# Substitutions in a minibinder against UPF0235 protein TBH_C2607

The target was UPF0235 protein TBH_C2607 from Thiolapillus brandeum.

Target sequence: MSSSWYRTDGEDLLLFIRVQPRSSKDGFAEVMENVRKLRIKAAPVDGKANNHLIRYLSKRLGIPKSRIQVETGHTSRNKRIRLKGLHKLPDDLD

Starting binder sequence: SNNVLSRADRREIREILDEILPVVEEMEEEESEELIDALDDQADVYVQQIYQILKAVGDPEALDELFEIAEEYPEVMVWLELFFGV

In silico complex, binder last:
């Protein structure tokens, strides 16, 4: 089975994301080696870049922030993120 | 003590932050996605070097001290926050 940047795990989805800071705008970008790049715009003095990441995902995927969990990658820009109770991604991310 | 990072560790961290800053600044001016990705990888290598220093110290308070130093580098702060999950 070919690898993908996301997979199901029970009732959840797991995402494999590389977070890339940018000044322009937030957005999912290309898949590279089974990891999907996610551009995150955060102000340099925000002091809460990881909170912005979670807020973006919540808005983009239409689920509450409480259903978004960073499982691994706490000392890495490559992160495994659990989306609790989400069965599929929006069609434009599939 | 109040400082778990040695004077040598702090100097090394500042030197690395000095190297990251122009990389981040170049990314903001660059239009080529291929070059932007290469600069992103370069910045990540530097942040990983900082991480190795913190690991060698082995004290969780070292992270707080890193962010105190990084206040002088606001453009780099986002990279550290995303890397460390802050």
């Amino acid at each position: 089975m070919s690898s993908s940047w996301y997979r199901t795990d029970g009732e959840d989805l797991l995402l494999f994301i590389r977070v890339q800071p940018r000044s322009s705008k937030d957005g999912f970008a290309e898949v590279m080696e089974n990891v999907r790049k996610l551009r995150i715009k955060a102000a340099p003095v925000d002091g809460k870049a990881n909170n912005h990441l979670i807020r973006y995902l919540s808005k983009r995927l239409g689920i509450p922030k409480s259903r978004i969990q960073v499982e691994t990658g706490h000392t890495s820009r490559n992160k495994r993120i659990r989306l609790k109770g989400l069965h599929k991604l929006p069609d434009d991310l599939d | 003590s109040n400082n778990v990072l040695s004077r040598a560790d702090r100097r090394e961290i500042r030197e690395i932050l000095d190297e990251i800053l122009p990389v981040v600044e170049e990314m903001e001016e660059e239009e080529s996605e291929e070059l932007i990705d290469a600069l992103d990888d370069q910045a990540d290598v530097y942040v990983q070097q900082i991480y190795q220093i913190l690991k060698a110290v082995g004290d969780p308070e070292a992270l707080d001290e890193l962010f105190e130093i990084a206040e002088e580098y606001p453009e780099v702060m986002v990279w550290l926050e995303l890397f460390f999950g802050v």

All structures and effects on binding described here were computed, and none was measured.

## Y51D

The Y51D mutant was predicted to bind more tightly than the starting design and became the baseline. In binder helix 2, tyrosine had packed against target T75 and hydrogen-bonded to it, and aspartate did the same. The ring was evidently dispensable, although the unchanged contacts did not explain the gain.

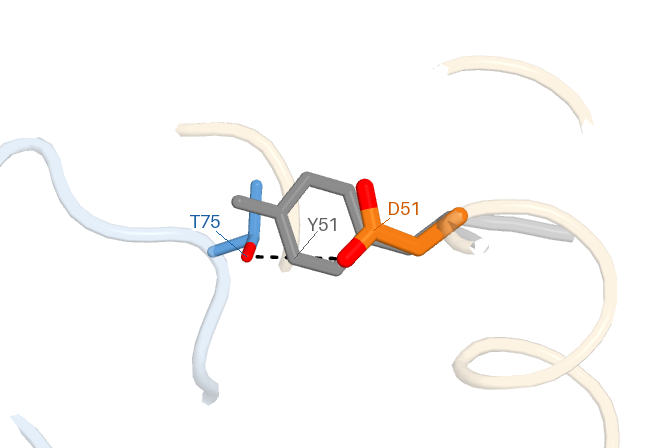
Y51D beside target T75, with the old side chain gray, the new one orange and target residues blue. Here and below, any dashes link polar atoms that lie close in one sampled model; only those that persist from model to model count as bonds in the text.

## D40E/D51V/L82A/V86A

This combination came out far behind in the prediction, with no reliable binding pose. Binder L82, in helix 4, had rested against target V19, P21 and A49, a nonpolar patch that alanine would fill poorly. Valine could not reproduce the hydrogen bond from binder D51 to target T75, and D40E lengthened a side chain paired with target R18 and R77. Binder V86 had made little side-chain contact. No single cause could be separated.

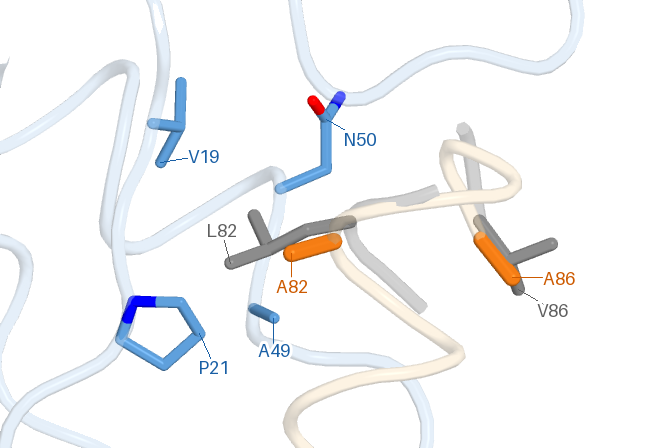
L82A and V86A, overlaid on the baseline pose, with target V19, P21, A49 and N50.

## D40V/D51N/E71Y/F83Q

These substitutions were computed to be highly unfavorable, leaving the binder's placement uncertain. D40V removed the charge facing target R18 and R77, while F83Q took away a ring lying along target T75, S76 and R77. Either loss could have mattered. D51N retained hydrogen-bonding capacity, and binder E71, in helix 3, had had no lasting target contact.

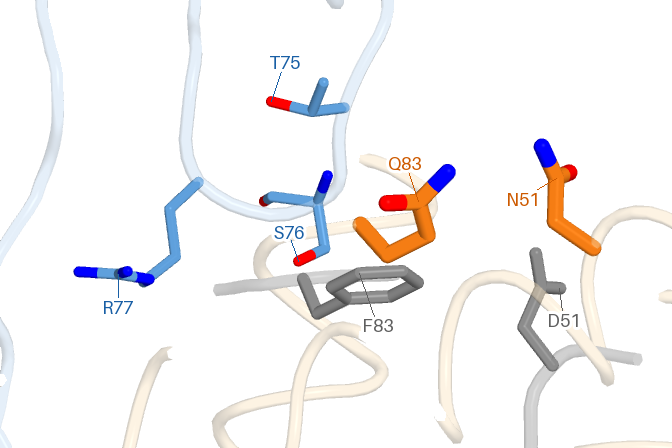
F83Q and D51N with target T75, S76 and R77.

## D37A/D41N/F83W

The modelled interaction got weaker with D37A/D41N/F83W. Alanine gave up the hydrogen bond to target Q20 and the salt bridge to target K37, and asparagine only grazed target R18, where aspartate had formed a salt bridge. Tryptophan still packed against target T75 and S76, but lost the R77 contact and the backbone hydrogen bond to S76. Poorer charge pairing and an oversized ring were both plausible causes.

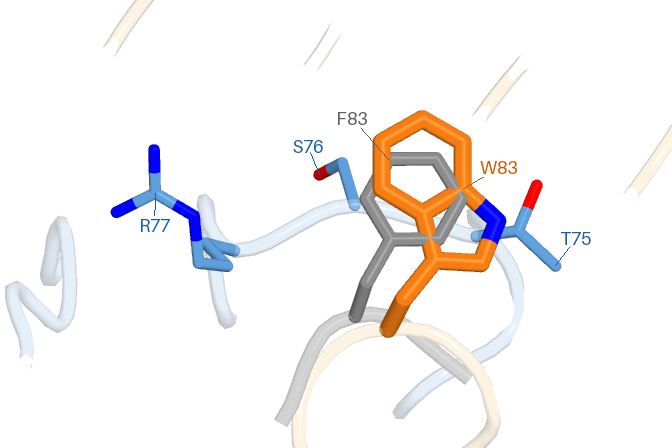
F83W with target T75, S76 and R77.

## W79E

W79E was predicted to be harmful. The binder's tryptophan had packed against target P21 and R77, whereas glutamate formed a salt bridge with target R22. Binder E28 also lost its hydrogen bond to target S23. The new ion pair apparently could not replace a broad ring lying against proline and arginine.

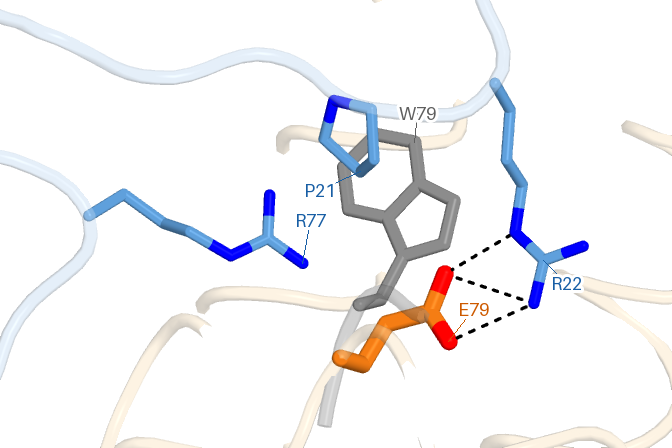
W79E with target P21, R22 and R77.

## E71L/E81G/L82K/V86M

This mutant was predicted to bind far more weakly, and no convincing complex emerged. L82K placed a charge at the target's nonpolar patch around V19, P21 and A49. E81G removed a side chain hydrogen-bonded to the target A49 backbone and may also have loosened helix 4. Those seemed likelier causes than the changes at binder E71 and V86, whose side chains had contributed little contact.

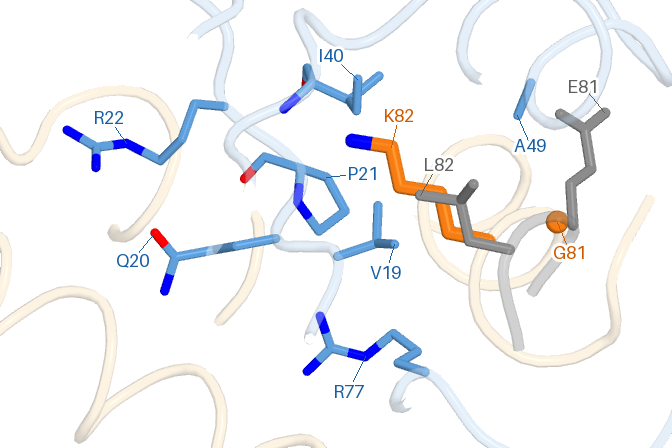
L82K and E81G, overlaid on the baseline pose, with target residues including V19, P21 and A49.

## E34R

E34R came out far behind the baseline in the prediction. Neither side chain at this helix 2 position touched the target consistently, yet the pose shifted. Binder E28 lost its hydrogen bond to target S23, and binder E33 and I36 lost contacts with target R22. Any effect of the charge reversal was presumably indirect.

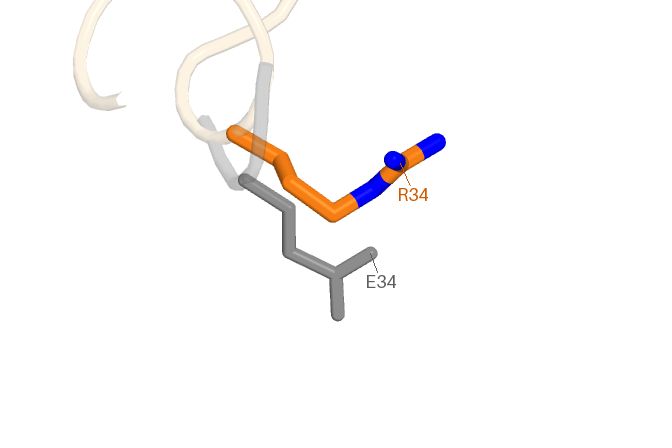
E34R, with no target residue near enough to be drawn.

## V47L/V78A/G85N

The modelled interaction got stronger with V47L/V78A/G85N, and all three substitutions entered the baseline. In the binder's terminal loop, glycine had only brushed target K79. Asparagine hydrogen-bonded to that lysine and to the target H74 backbone, and packed against target T72. Binder A78 kept valine's contacts with target P21 and A42, while binder L47 just reached target R77.

The new amide offered the clearest explanation, though it was not tested alone. Binder E33 and I36 again lost contacts with target R22, suggesting that these were expendable.

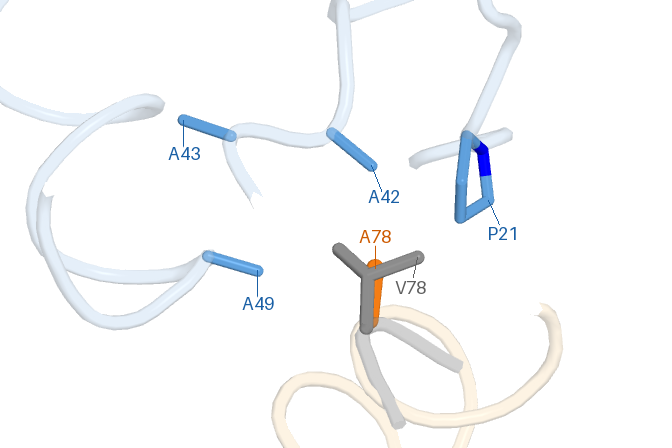
V78A with target P21, A42, A43 and A49.

## E34R on the updated baseline

Here E34R was computed to be unfavorable, though less severely than before. The arginine still found no steady partner. Binder E28 gained a salt bridge to target R22 but lost its hydrogen bonds to target S23. The contacts did not reveal how position 34 caused this.

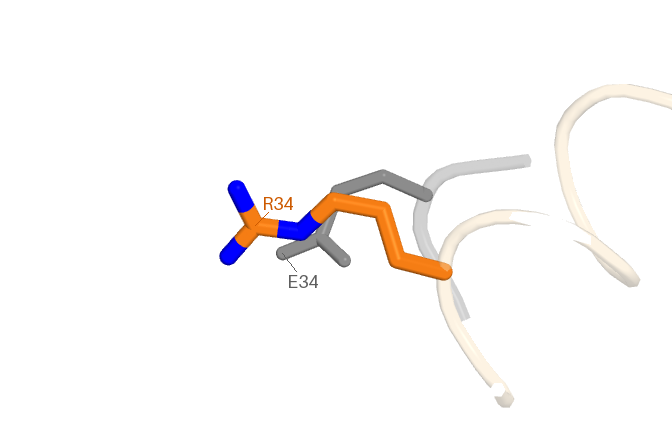
E34R on the updated baseline, with no target residue close enough to show.

## I20L/E34R/I36N/V76L

This mutant was predicted to bind more tightly and became the baseline, carrying all four substitutions forward. Binder I36 had only skimmed target Q20, R22 and R39, whereas asparagine hydrogen-bonded to Q20 and R39. An amide probably suited these polar neighbors better than a hydrocarbon did. Binder M27 and W79 also gained packing against target Q20.

Binder positions 20, 34 and 76 made no persistent target contact before or after. E34R, predicted to be harmful alone, was at least tolerated in this company.

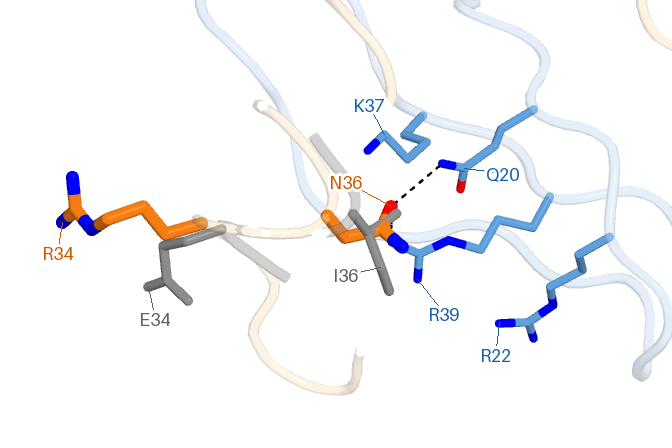
I36N and E34R with target Q20, R22, K37 and R39.

## E81K

E81K was predicted to be very harmful. The binder's glutamate had packed against target K48 and hydrogen-bonded to the target A49 backbone. Lysine bonded to the target G47 backbone instead, and binder E28 lost its hold on target S23. Replacing a hydrogen-bond acceptor with a positively charged donor probably suited this lysine-bearing loop poorly.

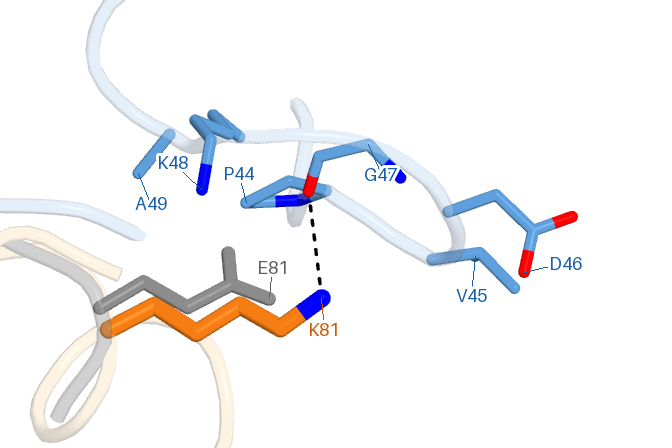
E81K beside the target loop containing G47 and K48, with neighboring A49.

## E33G/D40N/E81L

These substitutions were computed to be strongly unfavorable, and the mutant had no dependable pose. Binder E33 had formed a salt bridge with target R39, albeit close to the like-charged target E30. D40N neutralized the partner of target R18 and R77, and leucine at binder position 81 could not accept a hydrogen bond from target A49. The combined loss of acidic groups was a likely cause.

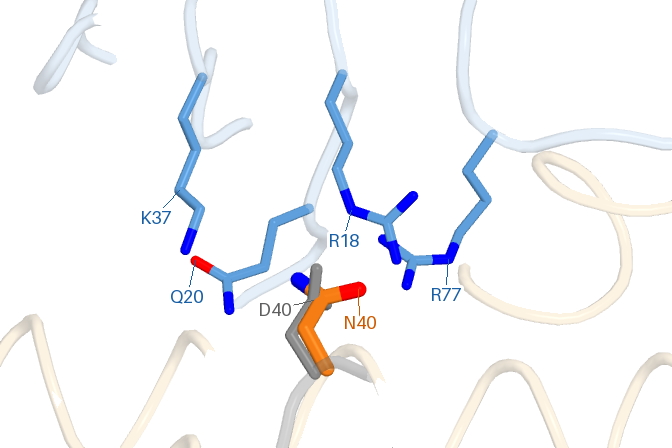
D40N, overlaid on the baseline pose, with target R18, Q20, K37 and R77.

## D40Q/D44Y/L82I/F83N

The prediction put this mutant far behind, with its position on the target unresolved. Binder D40 and D44 had each paired with target R18 and R77, and both replacements were neutral. L82I changed the shape of a side chain nestled among target V19, P21, I40, A49 and N50, while F83N removed the neighboring ring. Charge pairing and packing may both have suffered.

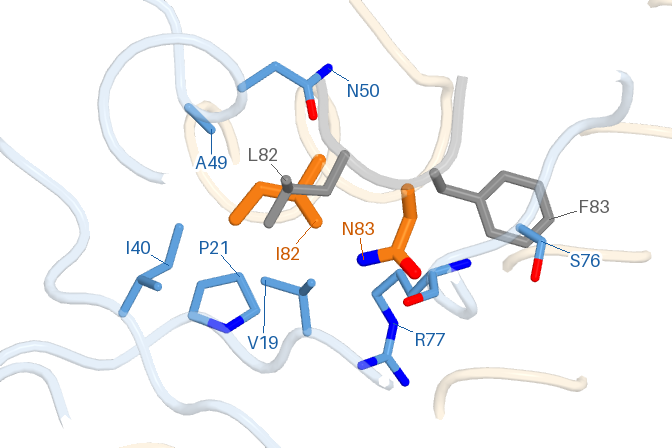
L82I and F83N, overlaid on the baseline pose, with target residues including V19, P21, I40, S76 and R77.

## D40E

Although conservative, D40E was predicted to bind much more weakly. Glutamate kept the salt bridges to target R18 and R77 and added another to target K37, but the backbone hydrogen bond with R77 disappeared. Binder M27 and E28 also lost contacts with target Q20 and S23, respectively. The extra methylene may have disturbed the binder's seating, implying that length mattered as well as charge.

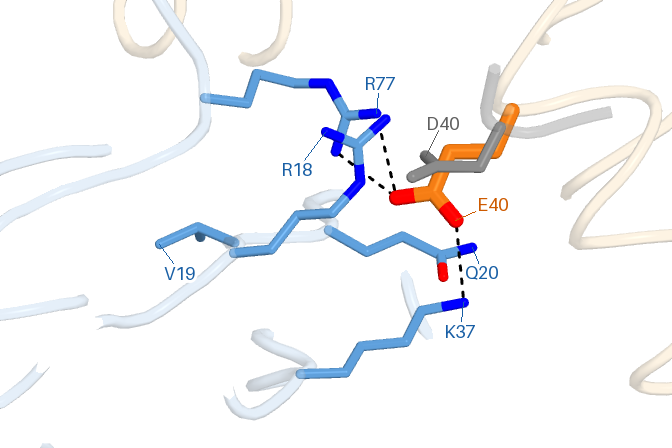
D40E with target R18, V19, Q20, K37 and R77.

## L35E/N36I/A78V

With L35E/N36I/A78V, which included two reversions, the modelled interaction got weaker. Isoleucine traded the hydrogen bonds to target Q20 and R39 for packing against target R22. Valine touched target P21 and A42 just as alanine had, and binder position 35 stayed clear of the target. The result was consistent with a preference for asparagine at 36, although L35E might have affected the binder's own fold.

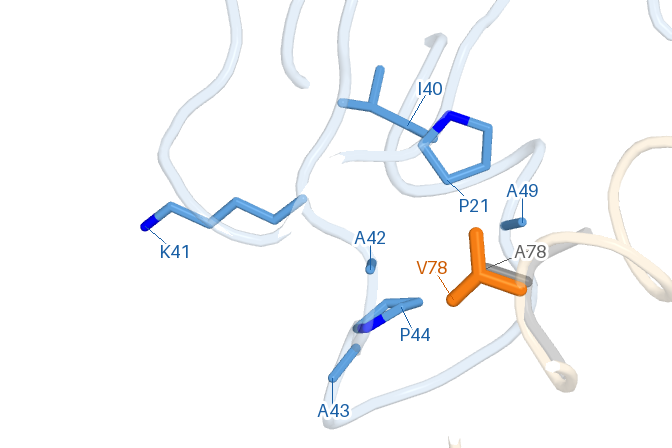
A78V with target residues including P21, A42 and A49.

## M27Q/D40H/D44Q/W79S

This set was predicted to be severely harmful and yielded no trustworthy pose. It removed both aspartates shared by target R18 and R77, the tryptophan lying against target Q20, P21 and R77, and the helix 1 methionine touching target Q20. The tryptophan and D40 had each proved sensitive to single substitutions, but their shares here were unknown.

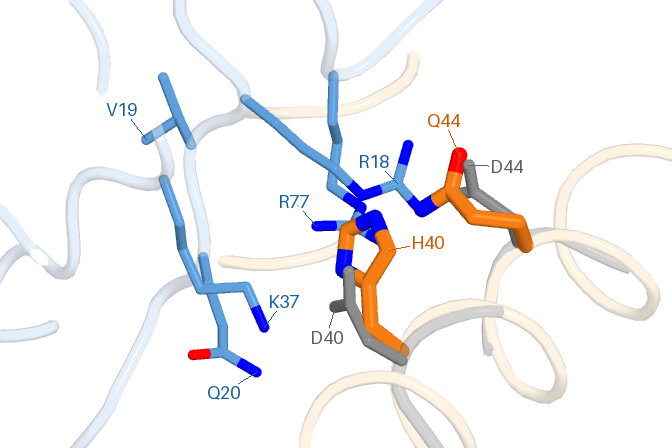
D40H and D44Q, overlaid on the baseline pose, with target residues including R18 and R77.

## E81K/F84S/N85T

This mutant was computed to bind far more weakly and lacked a well-defined pose. E81K, already unfavorable alone, could have accounted for much of that. In addition, F84S removed a ring packed against target T75, and the shorter threonine may not have matched the hydrogen bonds from binder N85 to target K79 and the H74 backbone.

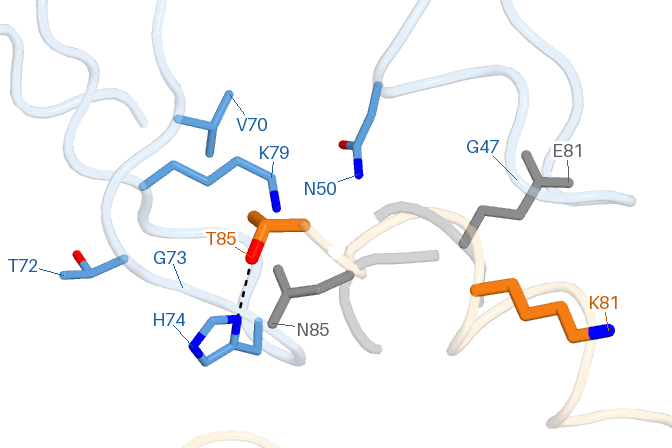
N85T and E81K with target residues including G47, T72, H74 and K79.

## The resulting design

The best design overall carried I20L/E34R/I36N/V47L/Y51D/V76L/V78A/G85N. It was predicted to bind far more tightly than the starting design, with a confidently modelled interface.

Final binder sequence: SNNVLSRADRREIREILDELLPVVEEMEEEESERLNDALDDQADVYLQQIDQILKAVGDPEALDELFEIAEEYPELMAWLELFFNV

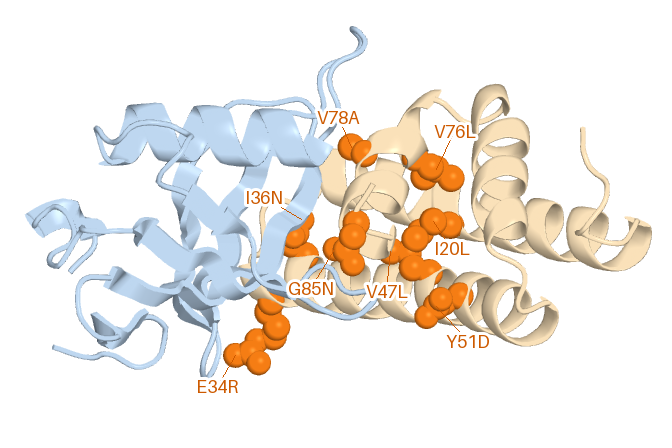
The final complex, with the target pale blue, the binder pale orange and side chains that differ from the start shown as orange spheres.

## What the predictions favored

The predictions favored an acidic face on binder helix 2: D40 and D44 against target R18 and R77, supported by D41 at target R18 and D37 at target K37. Position 40 needed aspartate specifically, since even glutamate fared badly. On helix 4, the preferred arrangement set W79 against target P21 and R77, L82 in the patch around target V19, P21 and I40, and F83 along target T75 to R77. Alanine sufficed at binder position 78, and E81 suited the target loop at K48.

Small polar side chains were favored around this core: binder D51 at target T75, N36 at target Q20 and R39, and N85 at target H74 and K79. The evidence for the asparagines, like that for L82 and F83, came only from combined substitutions. Loss of the hydrogen bond between binder E28 and target S23 repeatedly accompanied weaker predicted binding.

The predictions argued against neutralizing the acidic face, trading the large nonpolar side chains of helix 4 for small or polar ones, placing lysine at binder position 81, or introducing E34R alone. A new salt bridge was no guarantee of improvement when existing packing or hydrogen bonds were lost with it.